# Designing a minibinder for a Pseudovibrio DUF2147 protein

How can one small protein satisfy an exposed strand edge, a greasy patch and a cluster of charges at once? This site on a DUF2147 domain-containing protein from Pseudovibrio presents all three. Covering nonpolar side chains is generally favorable, but polar groups that lose their water need new partners.

Target sequence: MAAATAVCLLSPSLSASQIEGSWLTGDGAIVQIRPCSDGLCGKLVDFPPPAGEVKEKITDRYNEDKSKRNRKVLGINVLWNMAPVDDTTWAGMVYDPKRGLSAKATLELQKNGKLTLTGCKKVVVDICMSEDWVRSASR

Starting binder, 68 residues: MKIKVKIRESKSFKENFRKLAKKIRYFLKYFLKNAKDDDDAAFYLAKYDFYYFLLQEIYKEYLKQKKK

The two are predicted to dock like this:
Amino acid sequence: MAAATAVCLLSPSLSASQIEGSWLTGDGAIVQIRPCSDGLCGKLVDFPPPAGEVKEKITDRYNEDKSKRNRKVLGINVLWNMAPVDDTTWAGMVYDPKRGLSAKATLELQKNGKLTLTGCKKVVVDICMSEDWVRSASR
Amino acid sequence: MKIKVKIRESKSFKENFRKLAKKIRYFLKYFLKNAKDDDDAAFYLAKYDFYYFLLQEIYKEYLKQKKK
């Protein structure tokens, strides 16, 4: 007697693990997606600095909140409150330090493994901007 | 990497262009007259650049929709 059981782990409840890890953005930055207190967060861990500038010294200088402009951009969360909407989609917030703007965001994992970020905001016009992220080789 | 832009506004291209052009003029004027230091100037220039980018994108969408 005694049956050896092979456990086949197939669970949509592991949606967070599908997009965890490092992603290369359209601007050449690396965002690390990991769990945080309210869903998933994305930490900005690398980016190409403007010519003549040092990455580690660049501040959040375009932030509309003047009190946040002295913080370093490297290491801030640029995604937060990302919660699953369905098996391949998460919704939350995104911050773009180059523009100093936050927006409502979705992340959609494509079948080809790319991650599509869409940020929507009403500024003067109601606009959505999308870009594809690719999983980064560096972990 | 390619950024795709979608305007969800139902208003005409002409009205959207006018609104963006007004915002561009505001930031440029404010930058030229009121910037106190390098950080203040950089902030307003970044806003100018963003609204100028949006104006270019709505024009591109207008041209696509106006095809024949």

The binder's strand initially pairs with target Asp126, Cys128 and Ser130. Its first helix meets target Val124 and Val125, while its second reaches from target Tyr62 to Ile127.

All structures and binding changes here are computed predictions, not measurements. Each mutant is compared with the template, meaning the best design so far.

## Ile3Thr, Arg8Lys, Asp39Ser

Q: Do these mutations strengthen predicted binding to the target?

A: Yes, predicted binding is much stronger, and this mutant becomes the template. In the second helix, Ser39 hydrogen-bonds to target Arg69, where Asp39 had no steady partner. Lys8 keeps the backbone bond to target Asp126 but gives up arginine's salt bridge and packing, while Thr3 still touches target Met129. The new bonds may explain the gain, though no mutation is tested alone.

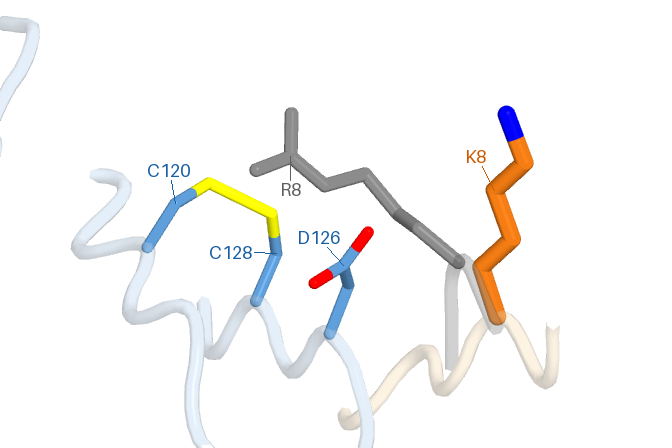
Arg8Lys beside target Cys120, Asp126 and Cys128, with the old side chain gray, the new one orange and target residues blue. The close-ups each come from a single predicted structure, whose polar contacts are dashed; the text follows the consensus of the predictions, so the two can differ.

## Lys23Tyr, Asp40Glu, Ala42Ser

Q: What is your verdict on this set: a help, a hindrance or neither?

A: Neither, really, as predicted, so the template stays. Glu40 preserves aspartate's salt bridges to target Lys66 and Arg69, and Ser42 rests on target Tyr62 as alanine did. Both swaps are conservative. Tyr23 makes fuller contact with target Val124, without a net gain for the mutant.

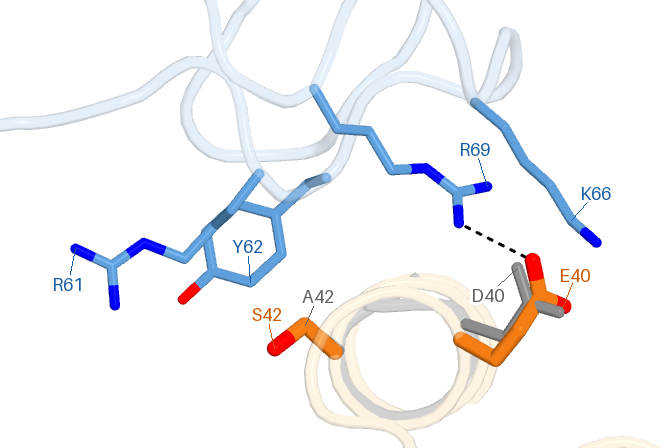
Asp40Glu and Ala42Ser with target Tyr62, Lys66 and Arg69.

## Thr3Glu, Lys47Leu, Leu54Phe

Q: Does this mutant give the target a stronger partner than the template?

A: No, a far weaker one is predicted, with no reliable placement on the target. In the template, Thr3 lies against target Met129, Lys47 grazes target Leu101, and Leu54 covers target Val125 and Ile127. Added charge at 3 or bulk at 54 may disturb that fit.

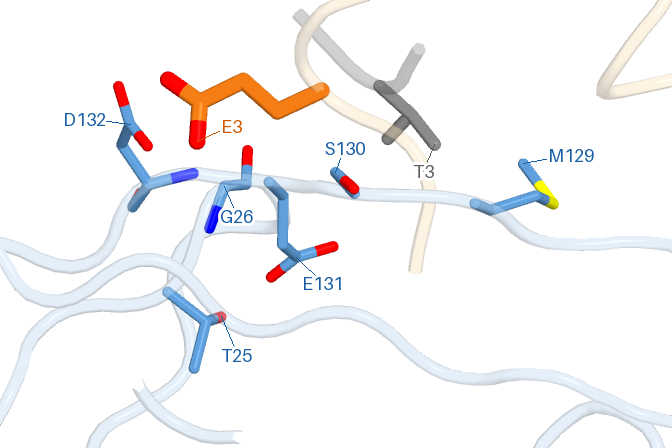
Thr3Glu near target Gly26, Met129 and Glu131.

## Thr3Ser, Phe50Leu, Phe53Tyr

Q: Do these changes tighten the binder's hold?

A: No, predicted binding gets much weaker, and the bound arrangement is uncertain. The template's Thr3, Phe50 and Phe53 together cover target Leu101, Ile127 and Met129. Shrinking two side chains and adding a hydroxyl to the third plausibly spoils this nonpolar cover.

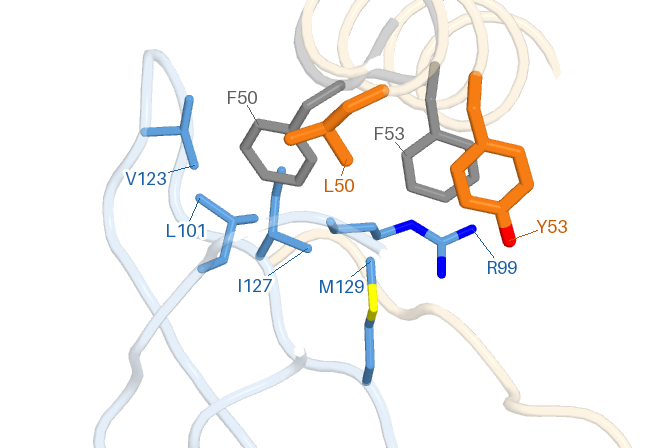
Phe50Leu and Phe53Tyr with target Leu101, Ile127 and Met129.

## Val5Phe, Ile7Tyr, Phe43Gln

Q: Are these mutations a help, a hindrance or neither?

A: A large predicted hindrance, leaving no trustworthy model of the complex. Val5 and Ile7 on the binder's strand both meet target Ile127, where aromatic rings may be too bulky. Gln43 also removes the ring that lay against target Glu64 and Arg69.

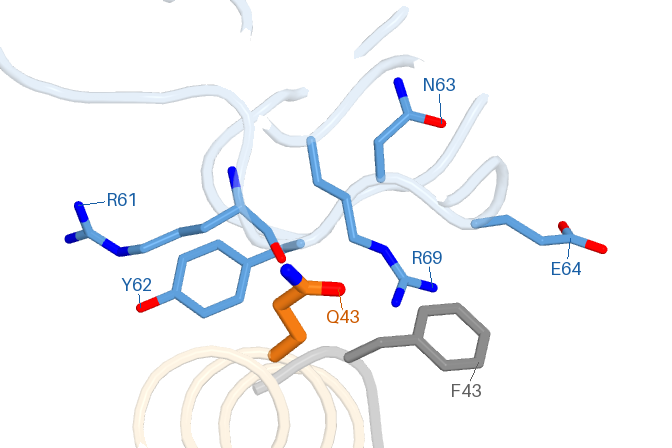
Phe43Gln, laid onto the earlier design's pose, near target Glu64 and Arg69.

## Ala46Lys, Lys47Arg, Leu54Ile

Q: Is this mutant a stronger partner than the template?

A: Yes, a stronger one is predicted, and all three second-helix mutations carry forward. Lys47 only brushed target Leu101. Arg47 packs against it, forms a salt bridge with target Glu64 and hydrogen-bonds to the backbone of target Gly100, a plausible benefit of its broad guanidinium group. Lys46 stays on target Tyr62, while Ile54 keeps target Ile127 and trades Val125 for Val123.

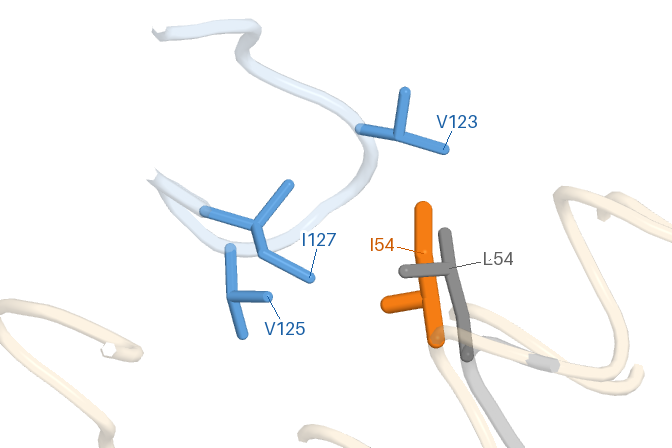
Leu54Ile among target Val123, Val125 and Ile127.

## Lys4Trp, Ile7Arg, Ile54Arg

Q: Does this combination strengthen binding?

A: No, modelled binding gets far weaker. Trp4 loses the backbone bond to target Ser130, Arg7 leaves target Val125 and Ile127, and Arg54 keeps target Ile127 but not Val123. Binder Lys6 also unpairs from target Cys128. Placing charges on a greasy surface probably helps pry the strands apart.

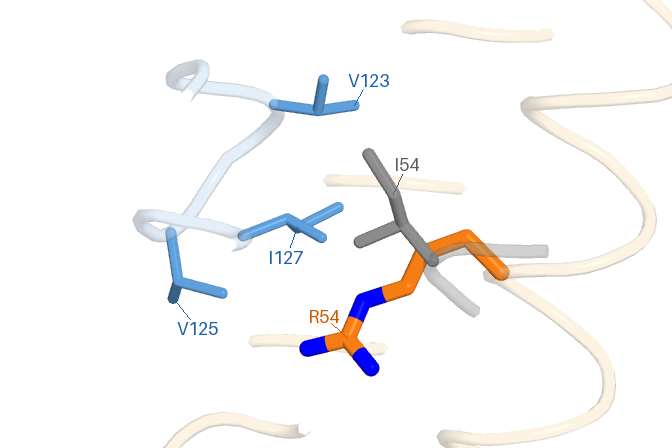
Ile54Arg beside target Val123, Val125 and Ile127.

## Asn16Asp, Phe50Asp, Glu57Ile

Q: Would you call this set a help, a hindrance or neither?

A: A major hindrance in the prediction. Asp50 gains a salt bridge to target Arg99 but abandons target Leu101, and the lost ring is the likeliest cost. Asp16 touches target Val124 as well as Val125, while Ile57, like the glutamate before it, only skims the target.

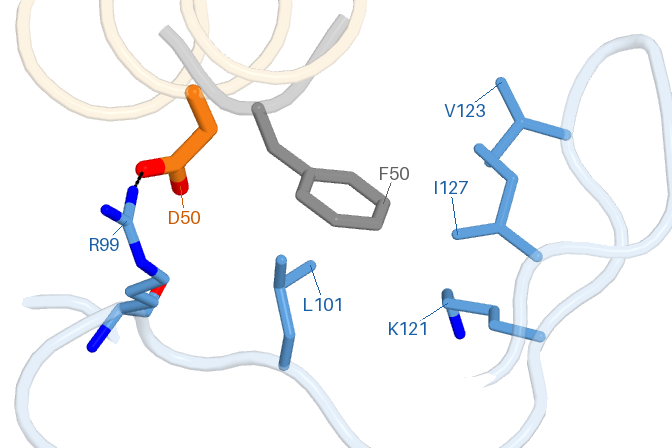
Phe50Asp with target Arg99, Leu101 and Lys121.

## Leu20Gly, Ala42Leu, Lys46Pro

Q: Does the target gain a stronger partner here?

A: No, a much weaker one is expected. Gly20 nearly loses leucine's contact with target Val124, although Leu42 and Pro46 still reach target Tyr62. Glycine is flexible and proline lacks a backbone hydrogen-bond donor, so both binder helices may be destabilized.

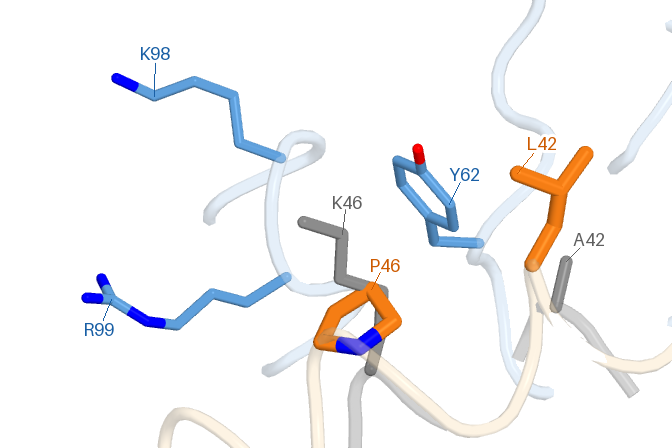
Lys46Pro and Ala42Leu near target Tyr62 and Arg99.

## Ile7Ser, Leu20Tyr, Asp37Lys

Q: Do these mutations make binding stronger?

A: No, computed binding falls sharply, and the binder cannot be placed with confidence. Ser7 offers little to cover target Val125 and Ile127, and Tyr20 may crowd target Val124. Loop residue Asp37 formed a salt bridge with target Lys66, which a lysine would probably repel.

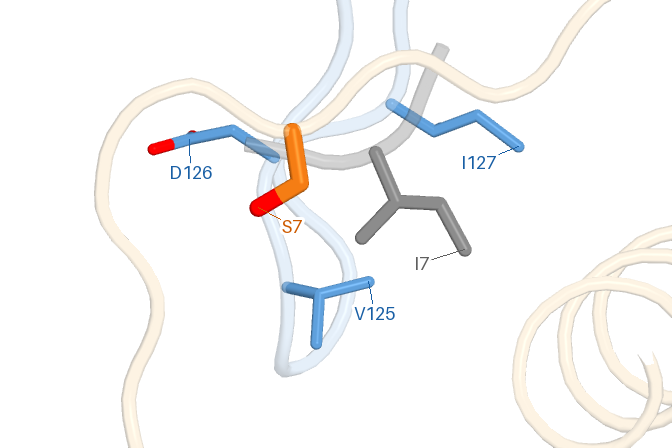
Ile7Ser, laid onto the earlier design's pose, beside target Val125 and Ile127.

## Ile7Leu, Ala42Met, Tyr51Ile

Q: Is this trio a help, a hindrance or neither?

A: A severe predicted hindrance. Leu7 retains target Ile127 but loses Val125, Ile51 scarcely reaches target Val123 where tyrosine packed, and Met42 remains on target Tyr62. All the replacements are nonpolar, which suggests that shape matters as well as greasiness.

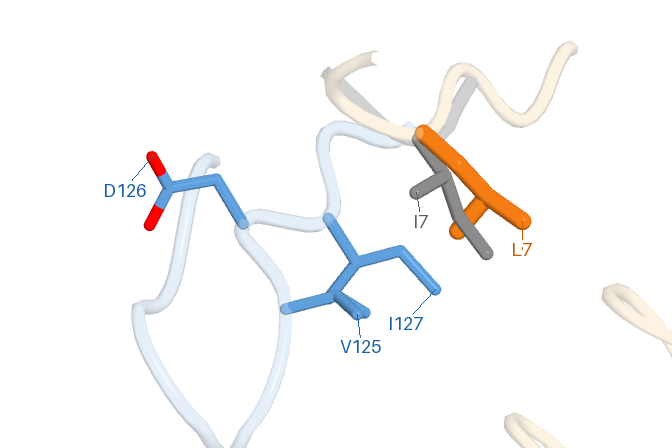
Ile7Leu with target Val125, Asp126 and Ile127.

## Lys23Val, Ala42Pro, Phe43Tyr

Q: Would this mutant be a stronger partner than the template?

A: No, a weaker one, by prediction. The shorter Val23 loses target Val123. Pro42 keeps target Tyr62 and Tyr43 gains it, but binder Ser39 loses its hydrogen bond to target Arg69. Proline may distort this end of the second helix.

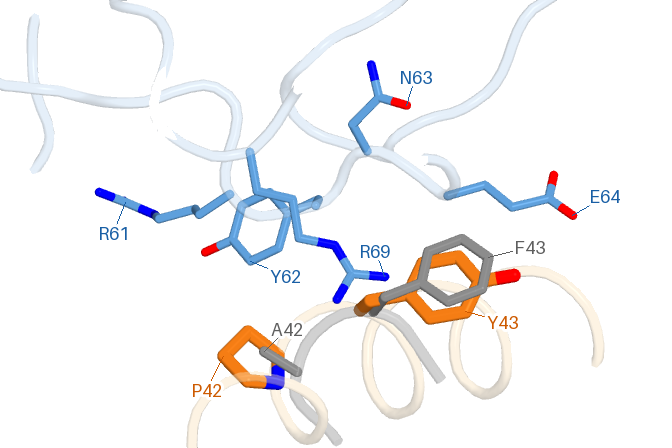
Phe43Tyr and Ala42Pro near target Tyr62, Glu64 and Arg69.

## Leu20Phe, Tyr51Glu, Phe53His

Q: Does this set strengthen the interaction?

A: No, predicted binding weakens greatly. Phe20 extends from target Val124 to Val123, but Glu51 has no steady contact, and His53 loses target Ile127 and only grazes Met129. These more polar side chains seem poorly suited to the hydrophobic patch.

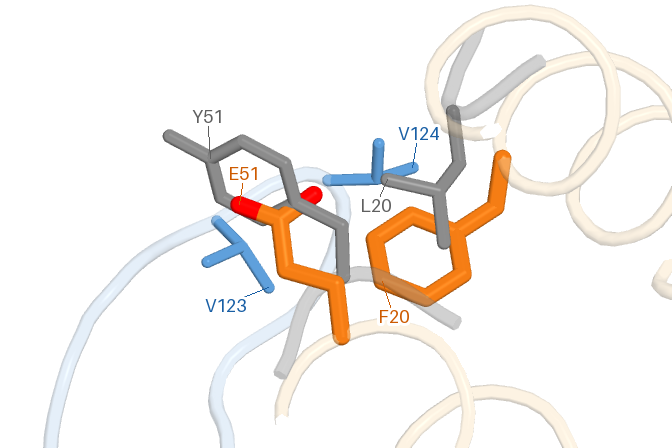
Leu20Phe and Tyr51Glu with target Val123 and Val124.

## Lys4Ile, Lys8His, Ile54Tyr

Q: How would you judge these changes: help, hindrance or neither?

A: A hindrance to modelled binding. Tyr54 adds hydrogen bonds to the target backbone from Val123 to Val125, but the strand pairing slips by two residues. Ile4 pairs with target Cys128 instead of Ser130, and binder Lys6 takes over target Asp126, leaving His8 unpartnered. The shift may cost more than the new bonds repay.

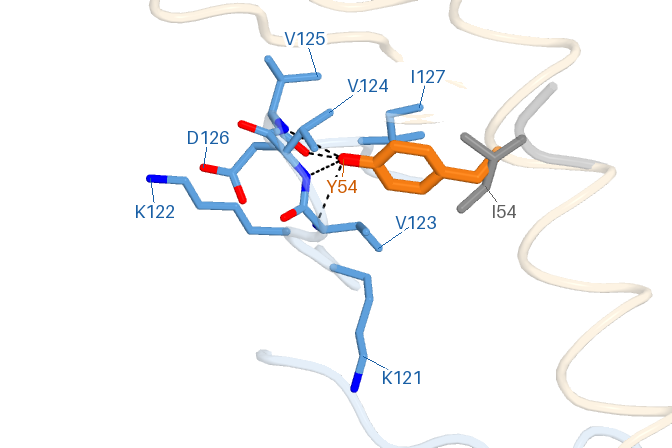
Ile54Tyr beside target Val123, Val124, Val125 and Ile127.

## Lys4Gln, Asp40Thr, Ile54Phe

Q: Do these mutations give the target a stronger partner?

A: No, the predicted partner is far weaker. Neutral Thr40 gives up the salt bridges to target Lys66 and Arg69, and Gln4 shifts from target Ser130 to Cys128. Phe54 still meets target Val123 and Ile127, so lost charge pairing and altered strand alignment are the more visible suspects.

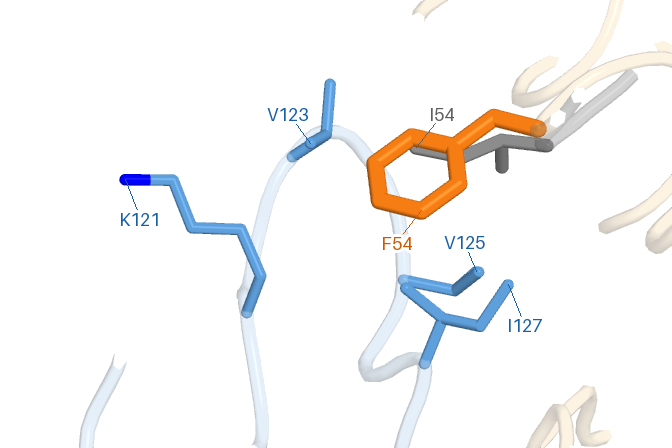
Ile54Phe with target Val123, Val125 and Ile127.

## Val5Thr, Asn16Asp, Leu20Met

Q: Does this trio strengthen binding to the target?

A: Yes, it strengthens predicted binding, and the mutant becomes the template. In the first helix, Met20 reaches target Val123 as well as Val124, perhaps thanks to its flexibility, while Asp16 stays on target Val125. Thr5, branched like valine, keeps target Ile127 but loses Met129. Asn16Asp also appears in a much poorer mutant above, so a group's outcome cannot be assigned to each member.

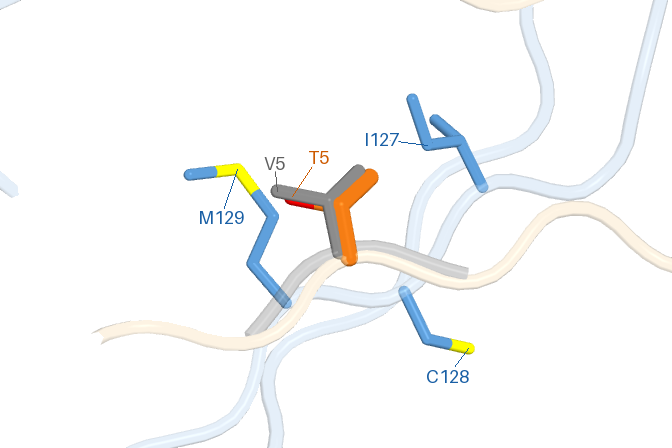
Val5Thr near target Ile127, Cys128 and Met129.

## Glu9Asn, Lys23Ile, Phe43Tyr

Q: Is this combination a help, a hindrance or neither?

A: A predicted hindrance. Asn9 hydrogen-bonds to target Asp126, where glutamate had no steady contact, and Tyr43 keeps phenylalanine's partners. However, Ile23 hardly reaches target Val123, and binder Lys8 stops packing against target Asp126. These small changes do not clearly explain the decline.

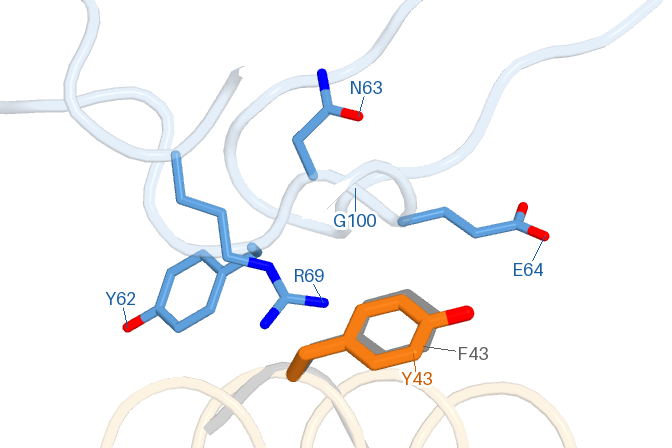
Phe43Tyr with target Asn63, Glu64 and Arg69.

## What this target wants from a binder

The best design is the template produced by Val5Thr, Asn16Asp and Leu20Met. It also carries Ile3Thr, Arg8Lys, Asp39Ser, Ala46Lys, Lys47Arg and Leu54Ile. Its interface is confidently modelled, and its predicted binding is far better than the starting binder's.

Final sequence: MKTKTKIKESKSFKEDFRKMAKKIRYFLKYFLKNAKDDSDAAFYLKRYDFYYFILQEIYKEYLKQKKK

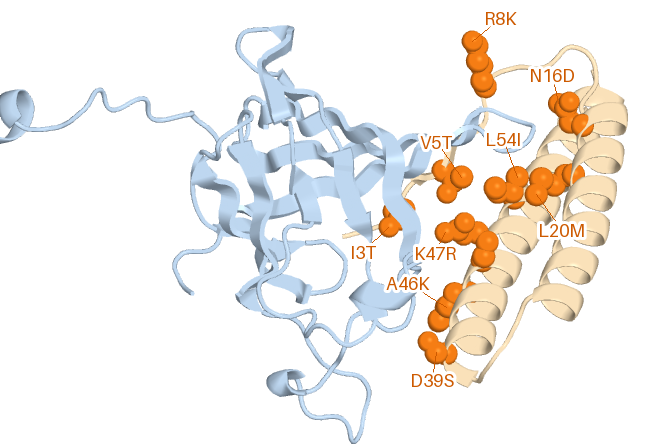
The final complex, with the target pale blue, the binder pale orange and side chains that differ from the start as orange spheres.

Because mutations come in groups, preferences at single positions are inferences. The predictions favor a binder strand whose backbone at positions 4, 6 and 8 pairs with target Ser130, Cys128 and Asp126. Between these sit compact, branched side chains: threonine or valine at 5 and isoleucine at 7.

Over the target's greasy patch of Leu101, Val123 to Val125 and Ile127, they favor methionine or leucine at binder position 20, phenylalanine at 50 and 53, tyrosine at 51, and isoleucine or leucine at 54. The long side chain of binder Lys23 adds cover.

At the polar end, they favor acids at binder positions 37 and 40 facing target Lys66, serine at 39 bonding to target Arg69, and arginine at 47 linking target Glu64 and Gly100. Binder Phe43 lies across this region, with a small residue at 42 against target Tyr62.

The predictions argue against charges at binder positions 7, 50, 51 and 54, aromatic rings at 5, 7, 20 and 54, proline or glycine within the helices, and changes that shift the strand pairing.